The target is the ARID domain of human AT-rich interactive domain-containing protein 1B.

Target sequence: EPERKLWVDRYLTFMEERGSPVSSLPAVGKKPLDLFRLYVCVKEIGGLAQVNKNKKWRELATNLNVGTSSSAASSLKKQYIQYLFAFECKIE

Starting minibinder sequence: SYYLREFERLLRRLVEAPSPRGYERVSRVAREAARLAPRQFLRDYRRMMRALRDTRREIAGFGEPRRVRLEVYVEALMFEARVLRRRVLN

Structure prediction before any mutation:
């Protein structure tokens, strides 16, 4: 996907320039996490604060195929904070 | 230390005027401290975390939408500080 490739290039460049290089693929448990899809889904809801306010983490975990449990939802939120929140703040 | 004083100063400014740019400034000071002065960062770590926890307690009494925005920033900063400490100790 050309849009995914462009996003990944921008994102990895941002993280490297910030001194937070992404050295391993993120996962929730043993399930790989699609950072592009996660970012888009969170952006569509309105960002980290809105996902928290509307309590959407469990729904997102299910939609991203990383689990249906509350622990999968909590893990997904932590992965968003670790990998994507700084990028969300850059865009805003 | 210089980094601790800057971290605390910028954290107060973030609380007074919440913004994504304010978040990035606080985050940058922590990241620079861990990278450029790692032993000092380790000595300051407990005080940085205390400042963040005290801020989280203060924010709990704020009205919307200020409370929700700041809670997210503080949670993210606490998580990042833990990651940075882990990297320094490794």
């Amino acid at each position: 996907e050309p849009e995914r490739k462009l996003w990944v290039d921008r994102y990895l460049t941002f993280m490297e320039e910030r001194g937070s290089p992404v050295s391993s693929l993120p996962a929730v448990g043993k399930k790989p996490l699609d950072l592009f899809r996660l970012y888009v889904c969170v952006k569509e809801i309105g960002g980290l604060a809105q996902v928290n306010k509307n309590k959407k983490w469990r729904e997102l975990a299910t939609n991203l195929n990383v689990g249906t449990s509350s622990s999968a939802a909590s893990s997904l939120k932590k992965q968003y904070i670790q990998y994507l929140f700084a990028f969300e703040c850059k865009i805003e | 230390s210089y980094y601790l004083r800057e971290f605390e100063r910028l954290l107060r400014r973030l609380v007074e005027a919440p913004s994504p740019r304010g978040y990035e400034r606080v985050s940058r000071v922590a990241r620079e401290a861990a990278r450029l002065a790692p032993r000092q960062f380790l000595r300051d770590y407990r005080r940085m975390m205390r400042a963040l926890r005290d801020t989280r307690r203060e924010i709990a009494g704020f009205g919307e939408p200020r409370r929700v925005r700041l809670e997210v920033y503080v949670e993210a900063l606490m998580f990042e500080a833990r990651v940075l400490r882990r990297r320094v100790l490794n």

Every structure and effect on binding described here is a computed prediction, presumably reasonable but not measured.

## Candidate 1: Tyr45→Phe/Phe79→Ile

The starting design serves as the first reference. Its Phe79, on helix 4, rests against the target's Lys78, Ile81 and Gln82, while Tyr45, on helix 3, has no consistent target contact. With both mutations, predicted affinity is higher, and this candidate becomes the reference.

Ile79 keeps the contacts with target Lys78 and Ile81, and Phe45 stays out of the interface. A smaller aliphatic side chain seems sufficient for this patch, but the gain cannot be assigned to either mutation alone.

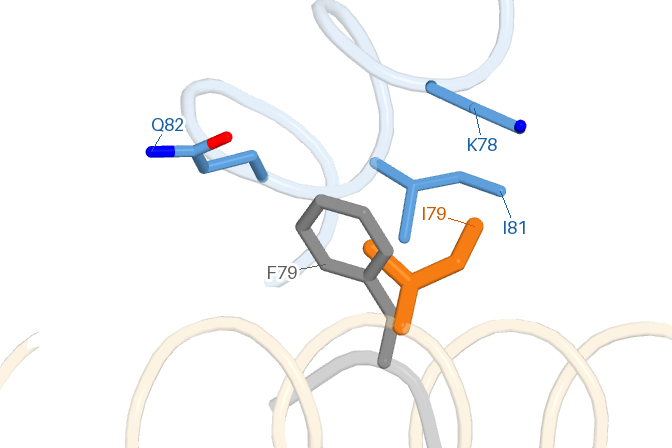
Phe79→Ile, with the old side chain in gray, the new one in orange, and target Lys78, Ile81 and Gln82 in blue. In every panel, a dashed line is a polar contact in that particular model; the text counts only contacts that most of the models share.

## Candidate 2: Tyr23→Trp

Tyr23, on binder helix 2, lies against target Phe85 and Cys89. The tryptophan version ranks slightly higher and is the new reference. Trp23 retains both partners and also reaches target Ala86. Its larger ring may cover this nonpolar patch a little better.

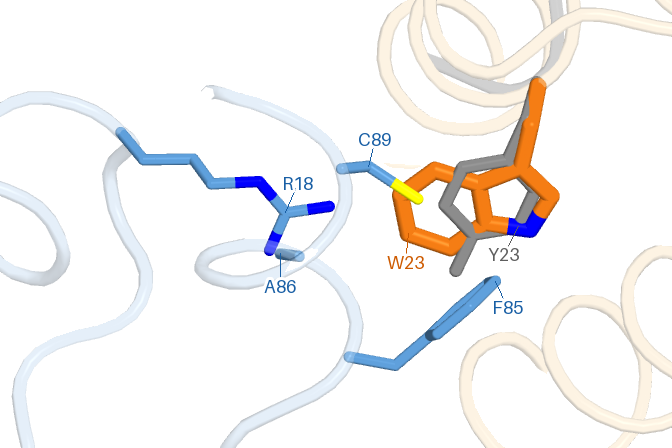
Tyr23→Trp beside target Arg18, Phe85, Ala86 and Cys89.

## Candidate 3: Trp23→Leu/Arg66→Lys

Binder Trp23 spans target Phe85, Ala86 and Cys89, whereas Arg66, on helix 4, has no stable partner on the target. Predicted affinity is about unchanged, so the reference stands.

Leu23 reaches only target Phe85. Elsewhere, binder Val72 leaves target Ala49, and binder Arg87 gains a hydrogen bond to the backbone of target Pro21, which might offset the lost packing.

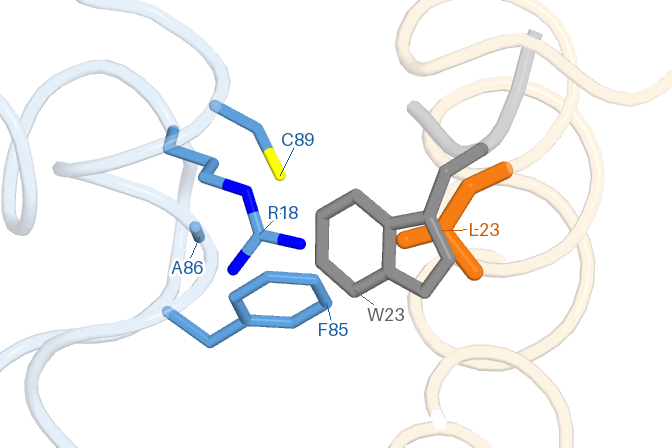
Trp23→Leu with target Arg18, Phe85, Ala86 and Cys89.

## Candidate 4: Arg21→Ser/Trp23→Leu

Leucine again replaces the tryptophan on the nonpolar patch, now alongside a mutation of Arg21, a binder helix 2 residue without lasting target contact. This candidate ranks lower and is dropped.

Leu23 again touches only target Phe85. In addition, binder Pro20 loses target Cys89, and binder Arg31 loses its hydrogen bond to the backbone of target Arg18. These wider losses may explain the difference from candidate 3.

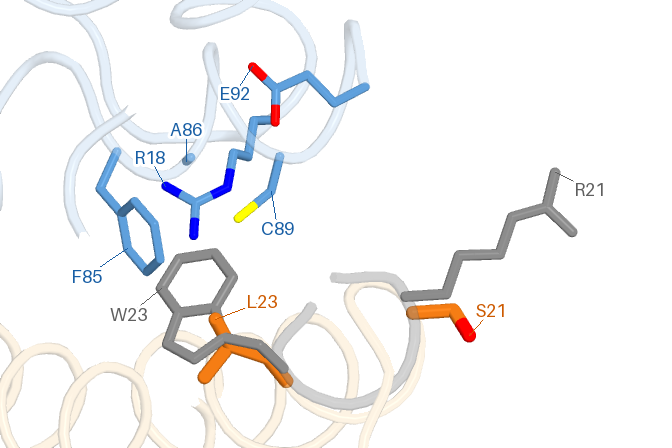
Arg21→Ser/Trp23→Leu near target Arg18, Phe85, Ala86, Cys89 and Glu92.

## Candidate 5: Trp23→Phe

A smaller aromatic ring replaces the one covering target Phe85, Ala86 and Cys89. The candidate ranks about level with the reference, and Trp23 stays. Phe23 holds target Phe85 and Cys89 but misses Ala86, which suggests that this last contact is worth little.

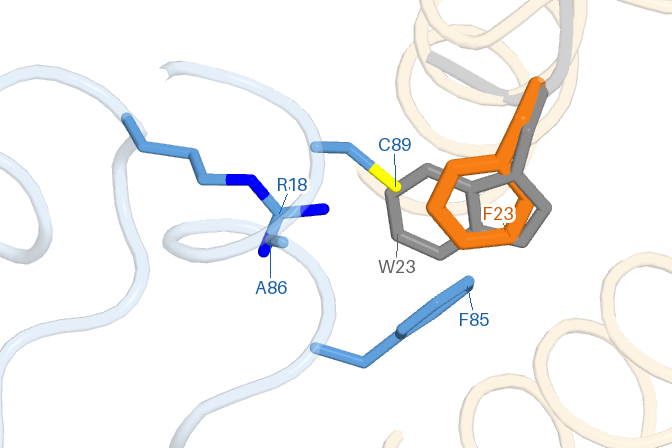
Trp23→Phe alongside target Arg18, Phe85, Ala86 and Cys89.

## Candidate 6: Arg31→Tyr/Val68→Trp

Arg31, on binder helix 2, leans on target Arg18 and hydrogen-bonds to its backbone, although both are positively charged. Val68, on helix 4, touches target Ala49. Predicted affinity hardly moves, and neither mutation is kept.

Tyr31 meets target Arg18 and Ser20 without the hydrogen bond, Trp68 extends to target Lys53, and binder Glu24 picks up target Cys89 and Lys90. However, binder Val72, Glu75 and Ile79 each lose some packing, so gains and losses plausibly cancel.

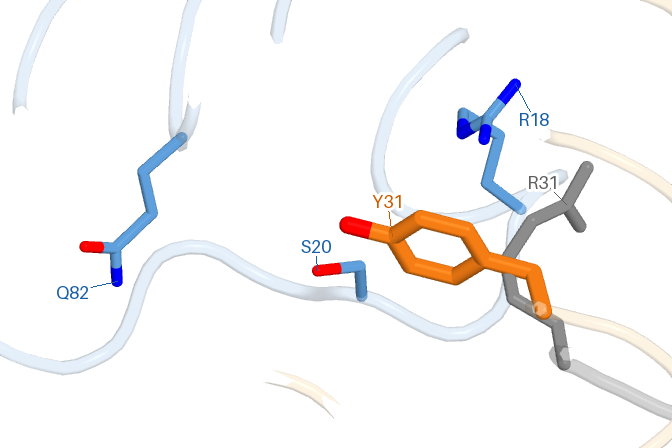
Arg31→Tyr with target Arg18, Ser20 and Gln82.

## Candidate 7: Arg21→Ser/Gly63→Pro

Neither Arg21 nor Gly63, which lies in a binder loop, steadily engages the target. The ranking is essentially the same, leaving the reference in place. The new residues form no steady contacts either. Since Ser21 is tolerated here, it seems unlikely to explain candidate 4 by itself.

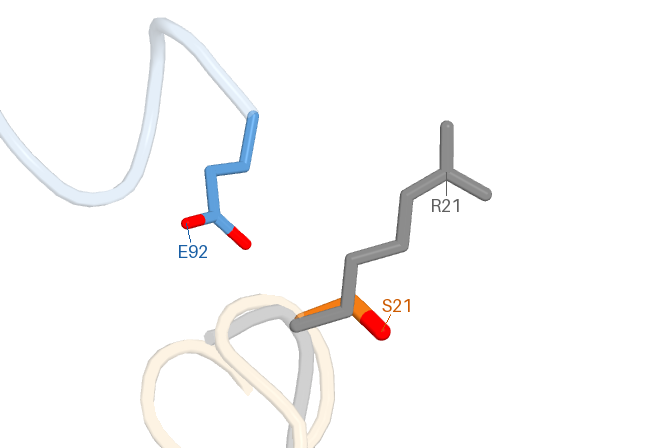
Arg21→Ser near target Glu92.

## Candidate 8: Ala76→Leu/Val83→Thr

Both positions are on binder helix 4, where Ala76 sits against target Phe85 and Val83 against target Gln82. Predicted affinity is far lower, and the pair is discarded.

The binder can no longer be placed reliably, so there are no new contacts to interpret. Leucine may be too bulky where alanine lets the helices approach closely, though the threonine could also contribute.

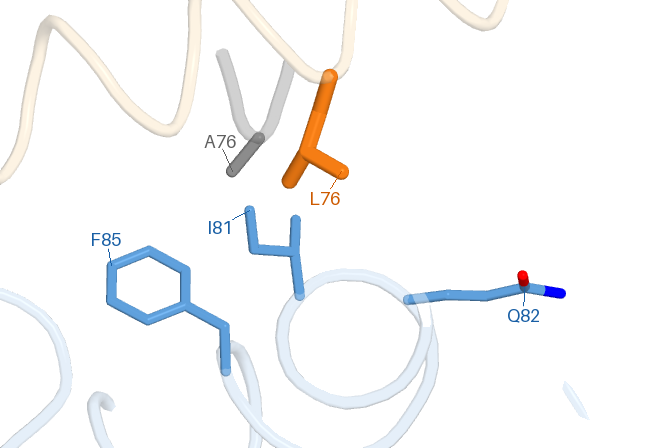
Ala76→Leu beside target Ile81, Gln82 and Phe85.

## Candidate 9: Pro20→Met/Ile79→Glu

Pro20, on binder helix 2, contacts target Cys89 and Glu92. In the current reference, Ile79 touches target Lys78, Ile81 and Gln82. The candidate ranks lower and is not carried forward.

Met20 keeps proline's partners, Glu79 keeps target Lys78 and Ile81, and binder Glu75 gains a hydrogen bond to target Asn52. The contacts do not clearly explain the decline. Losing proline's rigidity or placing a charge against nonpolar atoms could each play a part.

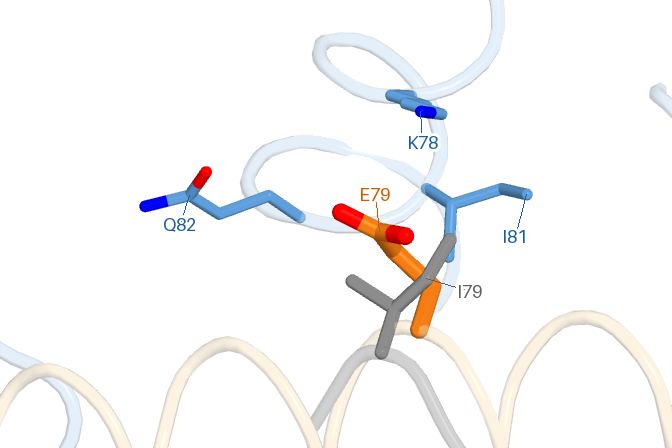
Ile79→Glu with target Lys78, Ile81 and Gln82.

## Candidate 10: Glu24→Trp/Arg31→Trp

These residues of binder helix 2 both engage target Arg18, Glu24 through a salt bridge and Arg31 through packing and the backbone hydrogen bond. The double tryptophan ranks far lower, so the reference holds.

Trp24 lies against target Lys90 and Trp31 against target Arg18 and Ser20. Helix 4 loses packing, and binder Arg86 comes near the like-charged target Lys78. Because candidate 6 tolerates an aromatic residue at position 31, the missing salt bridge is a likely cause, although the added bulk may matter too.

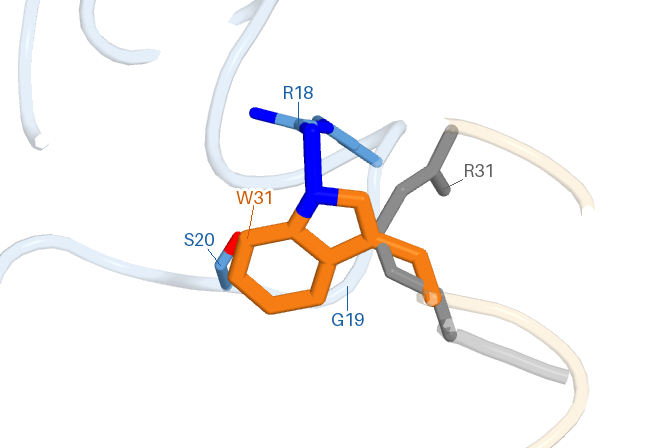
Arg31→Trp next to target Arg18, Gly19 and Ser20.

## Candidate 11: Val72→Ala/Arg82→Lys

On binder helix 4, Val72 nestles against target Leu48, Ala49 and Phe85, while Arg82 has no regular target contact. Predicted affinity is higher, making this the new reference.

Ala72 keeps target Leu48 and Ala49 but gives up Phe85, and Lys82 remains uninvolved. Binder Val68 now reaches target Lys53, and binder Glu75 adds packing against target Lys77. The shorter side chain may let helix 4 settle closer, but neither mutation is tested alone.

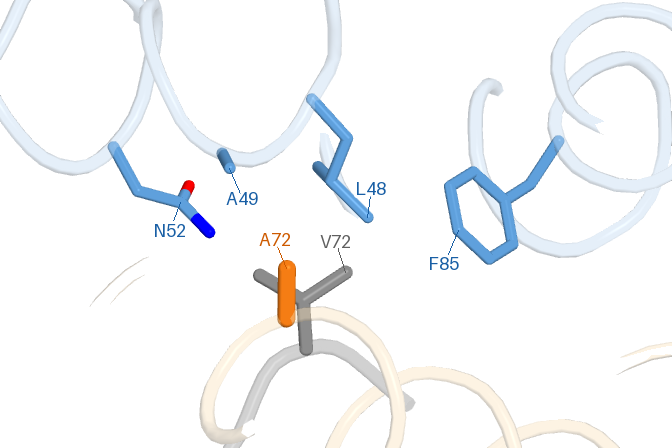
Val72→Ala among target Leu48, Ala49, Asn52 and Phe85.

## Candidate 12: Arg31→Glu/Val83→Thr

One mutation reverses the charge of binder Arg31, which bonds to the backbone of target Arg18. The other adds a hydroxyl where Val83 meets target Gln82. The result ranks far lower and is set aside.

Thr83 still contacts target Gln82, but Glu31 only grazes target Arg18 and Gly19. Binder Glu24 loses its salt bridge and Val68 loses target Lys53, while binder Arg87 gains a hydrogen bond to target Ser20. Another acid, added to binder Glu24 and Glu80, may upset the network around target Arg18. Thr83 also appears in candidate 8, however, so it remains a suspect.

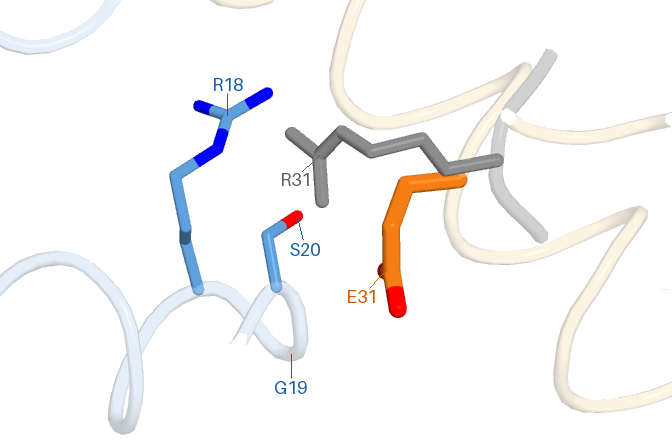
Arg31→Glu beside target Arg18, Gly19 and Ser20.

## Candidate 13: Glu8→Leu/Phe45→Tyr

Binder Glu8, on helix 1, and Phe45, on helix 3, both lie outside the interface. There is no clear change in predicted affinity, and the reference is retained. Neither new residue engages the target, though binder Val68 loses target Lys53. That tyrosine returns without evident cost hints that Ile79 matters more in candidate 1.

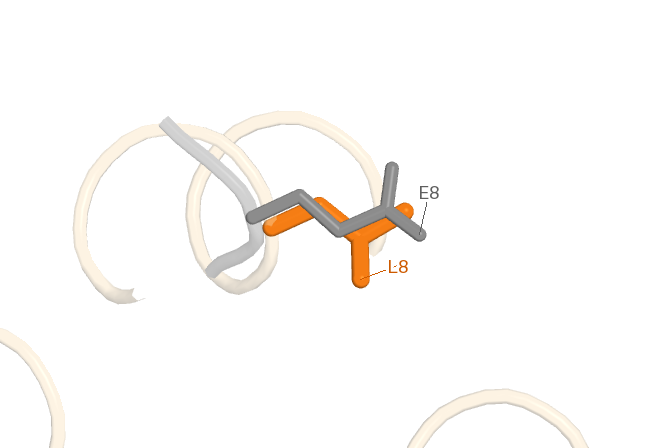
Glu8→Leu, with no target residue close enough to be drawn.

## Candidate 14: Arg69→Trp/Ile79→Glu

Arg69, on binder helix 4, just brushes target Ala49, and Ile79 rests on target Lys78 and Ile81. This candidate ranks about the same as the reference and does not replace it.

Both new residues keep those contacts, and binder Glu64 gains a salt bridge to target Lys53. Either glutamate costs little at position 79, or the new bridge compensates for it.

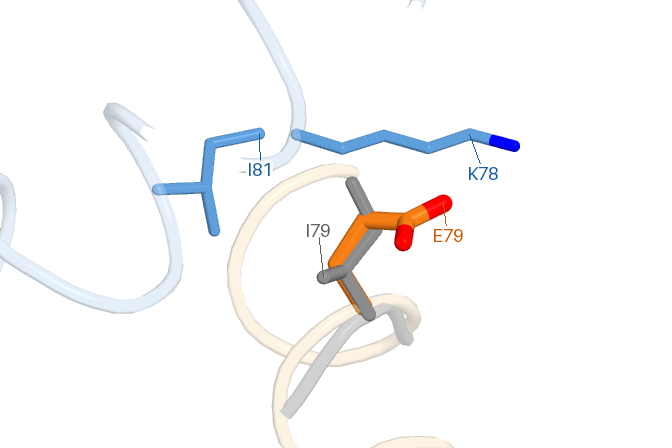
Ile79→Glu near target Lys78 and Ile81.

## The resulting design

Candidate 11 is the best overall, carrying Tyr23→Trp/Tyr45→Phe/Val72→Ala/Phe79→Ile/Arg82→Lys. It ranks far higher than the starting design, and its interface is predicted with confidence.

Final sequence: SYYLREFERLLRRLVEAPSPRGWERVSRVAREAARLAPRQFLRDFRRMMRALRDTRREIAGFGEPRRVRLEAYVEALMIEAKVLRRRVLN

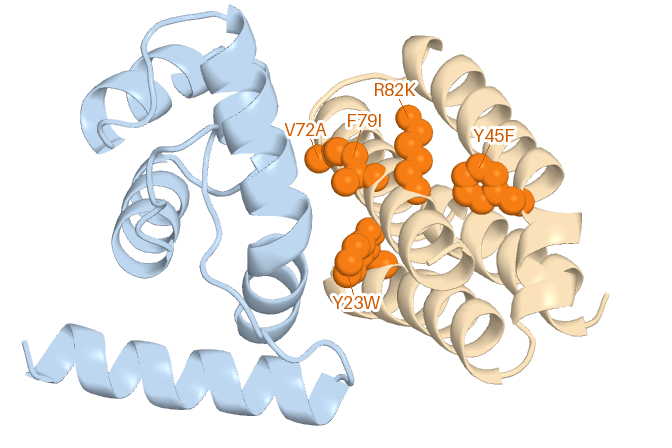
The final complex, with the target in pale blue, the binder in pale orange, and side chains that differ from the start as orange spheres.

## What this target wants

The predictions favor compact side chains along binder helix 4: alanine at 72 against target Leu48 and Ala49, alanine at 76 against target Ile81 and Phe85, and isoleucine at 79 against target Lys78 and Ile81. Binder Pro20, Tyr73 and an aromatic residue at 23 cover the target's Phe85 and Cys89 patch, with tryptophan and phenylalanine about equal.

They also favor preserving the polar network around target Arg18, with salt bridges from binder Glu24 and Glu80 and hydrogen bonds from binder Ser27 and Arg31. Binder Glu75 supplies another anchor at target Lys77 and Asn52, and binder Val68 and Val83 pack at either end of the helix 4 contact.

The combinations to avoid are leucine at 76 or glutamate at 31 together with threonine at 83, and tryptophans at both 24 and 31. Each lowers predicted affinity sharply, though the evidence applies to the pairs and does not isolate any single mutation.